# Interface changes in a minibinder against a Helicobacter death-on-curing protein

The target is a death-on-curing family protein from Helicobacter; the sequence used may be one domain of it. Its site combines helices and adjoining loops, with hydrophobic side chains set among many acidic ones.

Target sequence: MFYLTLQEAIILHDEILEITQGLEGYSTERVGYLGSALENIQNDLYYPTLAEKCAHLMFACIKFHPFSDGNKRSSIYLAIHFLEANGVDTENFEKDFEDIVVFVAEDKVRKAELSEKIHRYTEK

The binder has 67 residues in three helices and meets the site with helices 1 and 3.

Starting design: SDEGLRRYARISLDYLEQRVSRTRLSEREKAAVREEIRELRAALDRPDSDIREILRKIFLIRQILNQ

All structures and effects described here come from computation, and none from experiment. Each variant is made from, and compared with, the working design, meaning the best design so far. Changes always refer to binder residues.

## The loop contacts and the central surface

R22S is computed to be strongly unfavorable. Binder Arg22, at the end of helix 1, forms salt bridges with target Asp89 and Glu91, whereas the short, neutral serine makes no lasting contact. Binder Tyr15 gains hydrogen bonds to the same acidic loop, but these apparently cannot replace the charge pairing.

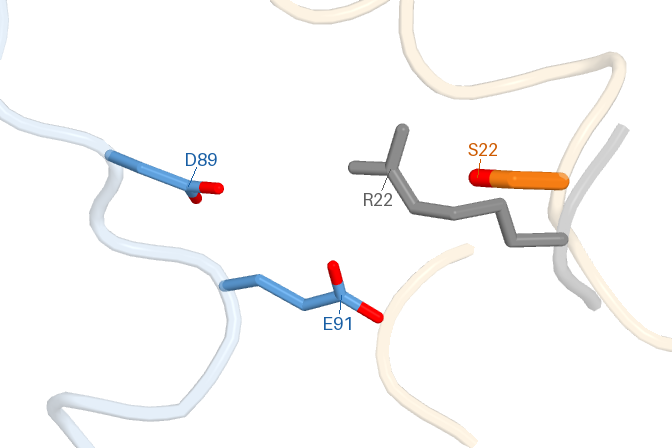
R22S beside target Asp89 and Glu91, with the old side chain gray, the new one orange and target residues blue. Throughout, dashed lines are the polar contacts of just the one model drawn; the text counts only contacts that most of the models share.

R7F is predicted to boost binding and enters the working design. Both side chains at this helix 1 position rest against target Phe2. The partner is unchanged, so the gain probably reflects a better match between two aromatic rings.

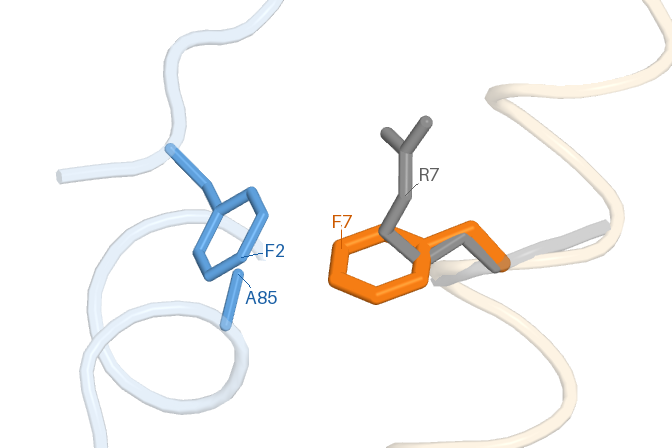
R7F with target Phe2 and Ala85.

The variant combining S1K, Y8S, F59I and R62K is expected to be a much weaker binder. Binder Ser8 loses the tyrosine's contacts and touches only target Phe2, while binder Ile59 no longer reaches target Ile16 or Thr20. The lysine at 62 keeps the salt bridge to target Glu84, and position 1 stays marginal. Lost packing is a plausible cause, though no change is isolated.

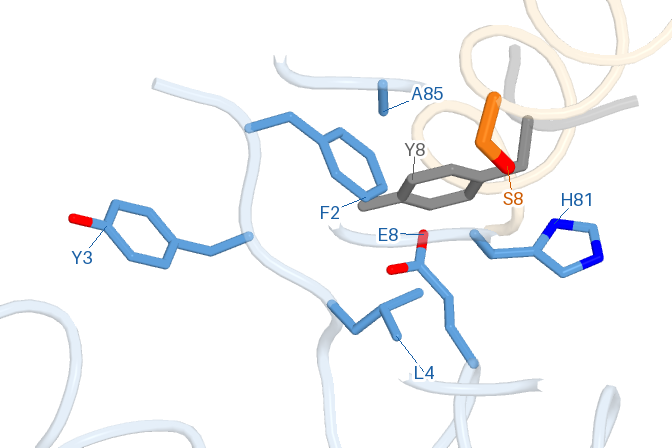
Y8S with target Phe2, Tyr3, Leu4, His81 and Ala85.

Together, L5E, Y15Q, R22E and R52K are predicted to diminish binding sharply. No reliable bound structure emerges. In the working design, binder Leu5 touches target Glu8, Ile11 and Leu12, and binder Arg22 pairs with the acidic loop, so both new glutamates could meet like charges. The other changes may disturb the tyrosine's packing on that loop and the arginine's salt bridge to target Glu15.

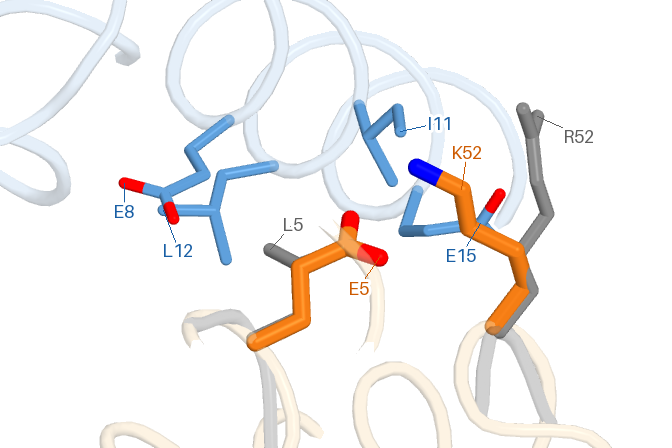
L5E and R52K laid onto the working design's pose, near target Glu8, Ile11, Leu12 and Glu15.

A set of I11E, S12R, F59A and R62Y is computed to be highly unfavorable, and its placement on the target is uncertain. Binder positions 11, 12 and 62 previously meet target Glu84 through packing, a hydrogen bond and a salt bridge, respectively. Altering all three while removing the ring that covers target Ile16, Ile19, Thr20 and Tyr77 likely disrupts both regions.

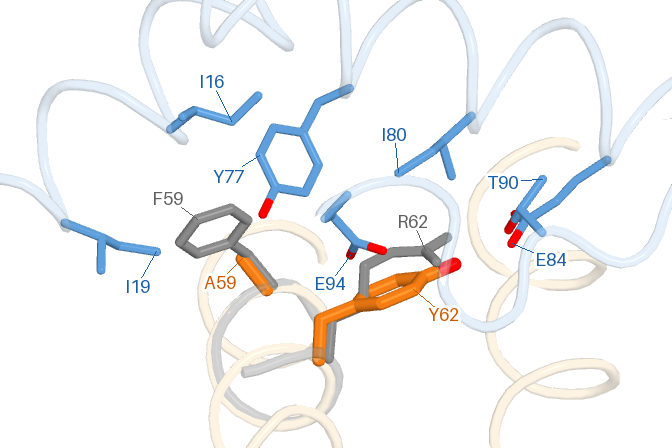
R62Y and F59A superimposed on the earlier pose, with target Ile16, Ile19, Tyr77, Ile80 and Glu84.

## The packing faces of helices 1 and 3

Y8I is computed to be favorable and is carried forward. The tyrosine hydrogen-bonds to the backbone of target Tyr3 and Leu4 and lies against target Leu4, His81 and Ala85. Isoleucine instead contacts target Phe2 and His81, and binder Phe7 now reaches target Ala85. A compact hydrophobic fit seems to be worth more here than the hydrogen bonds.

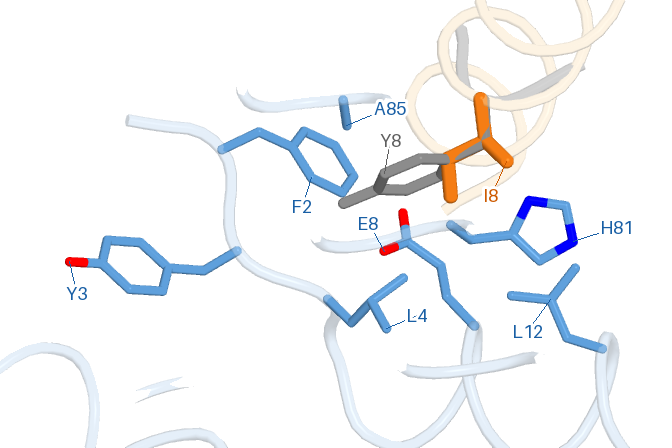
Y8I among target Phe2, Tyr3, Leu4, His81 and Ala85.

With I11Y, a far weaker binder is expected. Packing at this helix 1 position moves from target Glu84 to Ala85. Binder Phe7 loses its own contact with that alanine, and binder Ser12 loses a hydrogen bond to target His81. The larger ring may crowd its neighbors, outweighing new hydrogen bonds from binder Tyr15 to the acidic loop.

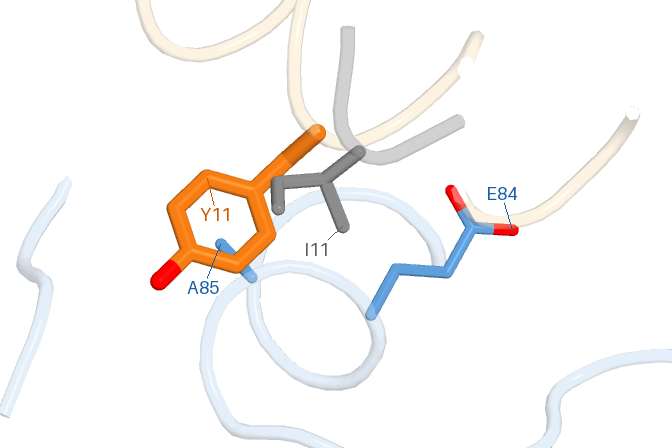
I11Y beside target Glu84 and Ala85.

F59R is predicted to diminish binding greatly and leaves no dependable model of the complex. The original phenylalanine, on helix 3, sits on target Ile16, Ile19, Thr20 and Tyr77. This largely nonpolar patch presumably offers little compensation for burying a charge.

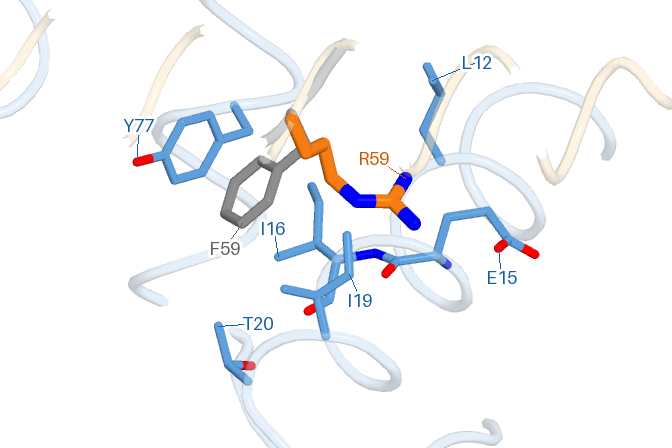
F59R laid onto the earlier pose, with target Ile16, Ile19, Thr20 and Tyr77.

L55F is computed to be essentially neutral, so the working design keeps leucine. Phenylalanine preserves this helix 3 contact with target Leu12 and adds one with target His81, showing that an extra contact need not bring a predicted gain.

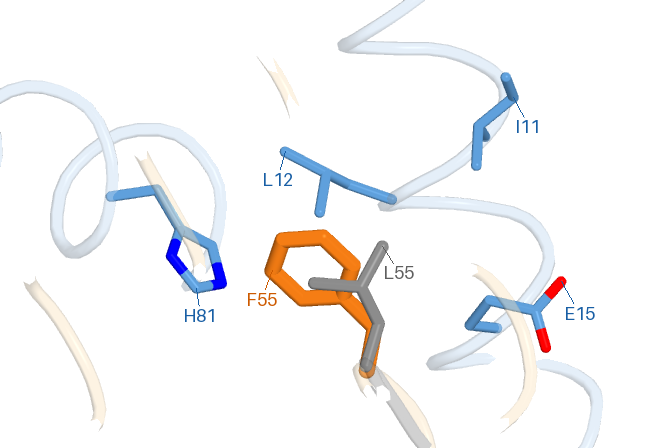
L55F near target Ile11, Leu12, Glu15 and His81.

Combining I11A, T23S, L55F and I58V is predicted to boost binding, and all four changes are kept. Binder Ala11 touches target Ala85 in place of Glu84, binder Phe55 again spans target Leu12 and His81, and positions 23 and 58 make no persistent contact before or after. Binder Ile8 gains target Leu4, and binder Tyr15 adds hydrogen bonds to the acidic loop, although helix 3 loses some contact with target Tyr77. The small alanine may let helix 1 settle more snugly, but the gain cannot be assigned to one change.

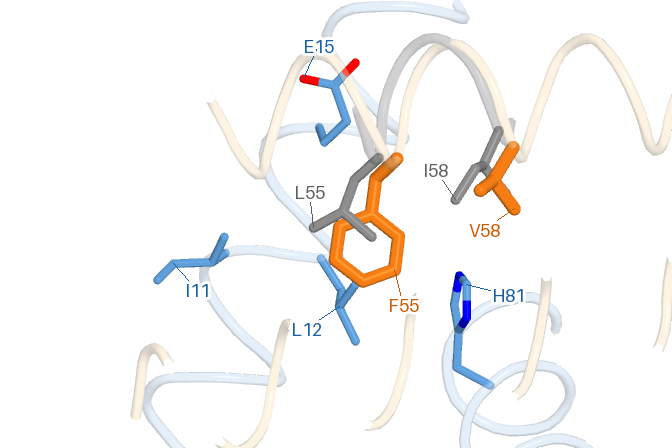
L55F and I58V with target Ile11, Leu12, Glu15 and His81.

## Along the target's N-terminal helix

R52W, F55T, R56Y and R62S together are computed to be very unfavorable, with no trustworthy binding arrangement. In the working design, these helix 3 arginines form salt bridges with target Glu15, Glu18, Glu24 and Glu84. The variant removes that charge complementarity along with the ring over target Leu12 and His81, and either loss could contribute.

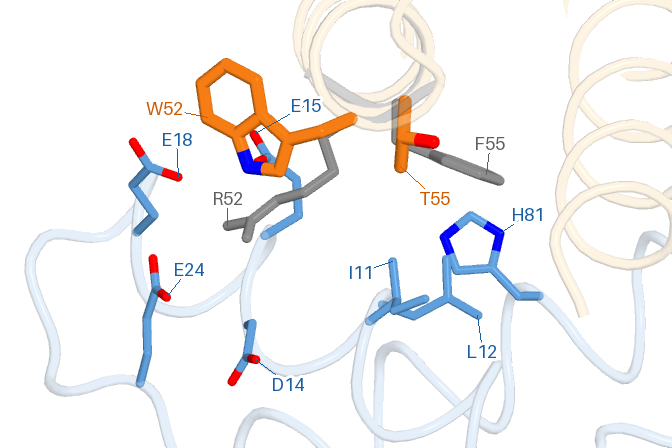
R52W and F55T overlaid on the earlier pose, near target Leu12, Glu15, Glu18, Glu24 and His81.

The variant carrying L5G, R19K, R52K and F59L is expected to bind far more weakly and cannot be placed with confidence. Glycine removes a hydrophobic side chain facing target Ile11 and Leu12, and leucine offers less surface to the patch around target Ile19. The lysines retain positive charge but may not reproduce the arginines' contacts with target Glu91 and around target Glu15. These effects cannot be separated.

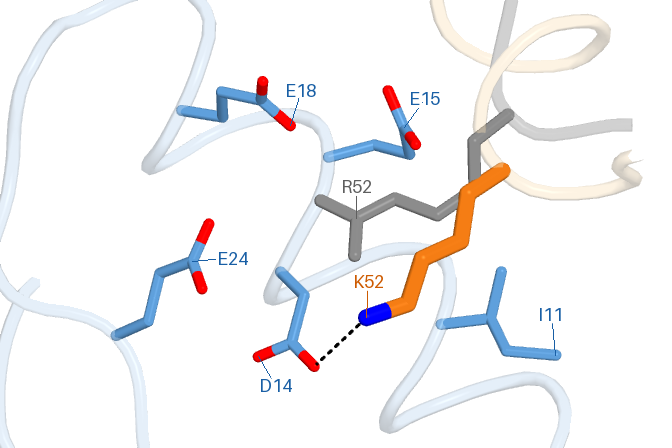
R52K with target Ile11, Asp14, Glu15, Glu18 and Glu24.

L5R alone is predicted to diminish binding severely, and no well-defined complex results. Binder Leu5 lies against target Glu8, Ile11 and Leu12. Although arginine could in principle pair with the glutamate, the nonpolar neighbors appear to determine what fits here.

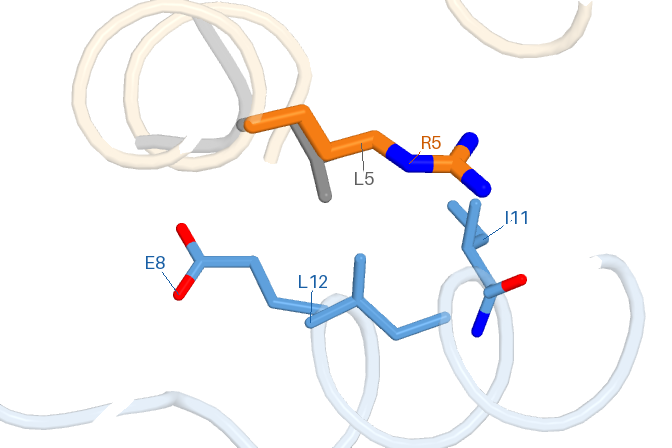
L5R laid onto the earlier pose, beside target Glu8, Ile11 and Leu12.

For S1D, F7R, E39R and F59A together, the computed effect is strongly unfavorable. Binder Asp1 loses the serine's hydrogen bonds to target Glu8, binder Arg7 only grazes target Phe2, and binder Ala59 scarcely reaches target Ile19 and Tyr77. Position 39, on helix 2, remains outside the interface. Losing both rings is a likely cause, consistent with the single changes at 7 and 59.

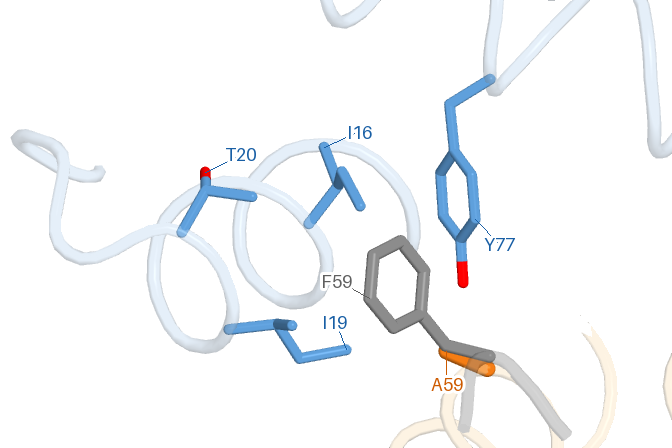
F59A with target Ile16, Ile19, Thr20 and Tyr77.

## Around target His81 and Glu84

S12Y is expected to give a much weaker binder, whose position on the target is unresolved. Binder Ser12 hydrogen-bonds to target Glu84 from helix 1. Tyrosine also has a hydroxyl, but carries it much farther out, on a ring that probably lacks room.

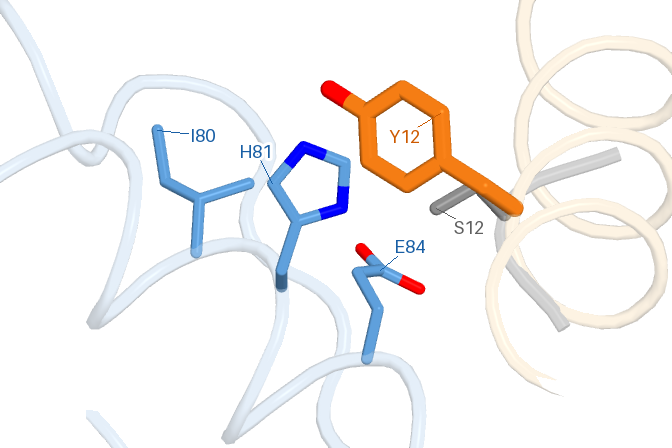
S12Y superimposed on the earlier pose, with target Ile80, His81 and Glu84.

I8R is computed to be highly unfavorable and yields no convincing bound model. In the working design, binder Ile8 nestles among target Phe2, Leu4 and His81. A long, charged side chain seems poorly suited to this mostly nonpolar setting.

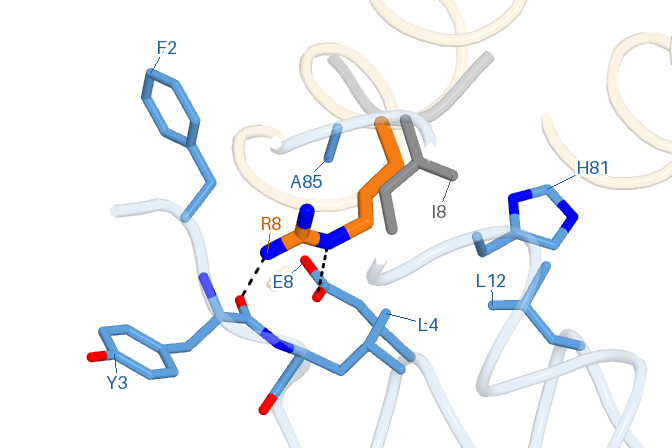
I8R overlaid on the earlier pose, among target Phe2, Leu4, Leu12, His81 and Ala85.

## The whole interface

The best design carries R7F, Y8I, I11A, T23S, L55F and I58V. It is predicted to be a far stronger binder than the starting design, and its interface is modelled with confidence.

Final design: SDEGLRFIARASLDYLEQRVSRSRLSEREKAAVREEIRELRAALDRPDSDIREIFRKVFLIRQILNQ

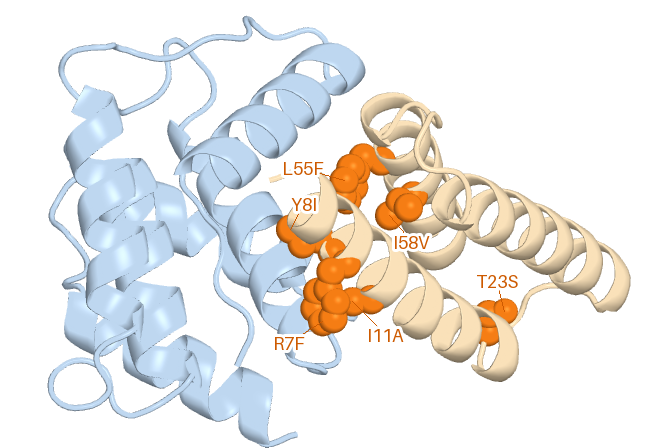
The final complex, with the target pale blue, the binder pale orange and side chains that differ from the start as orange spheres.

The predictions favor a hydrophobic center flanked by positive charge. On helix 1, binder Leu5 covers target Ile11 and Leu12, while an aromatic ring at 7 and a compact nonpolar residue at 8 meet target Phe2. On helix 3, binder Phe59 covers the patch around target Ile19 and Tyr77, and position 55 accepts leucine or phenylalanine. Near target Glu84 and Ala85, the favored binder residues are alanine or isoleucine at 11 and a small hydrogen-bonding serine at 12.

At the edges, binder Arg22 pairs with the acidic loop, supported by binder Tyr15 and Arg19, while binder Arg52, Arg56 and Arg62 meet target glutamates. Of these, only position 22 is tested alone, so the evidence for the rest is less direct. The predictions disfavor arginine at the hydrophobic positions 5, 8 and 59, bulky tyrosine at 11 or 12, and removal of the salt bridges to the target's acidic rim.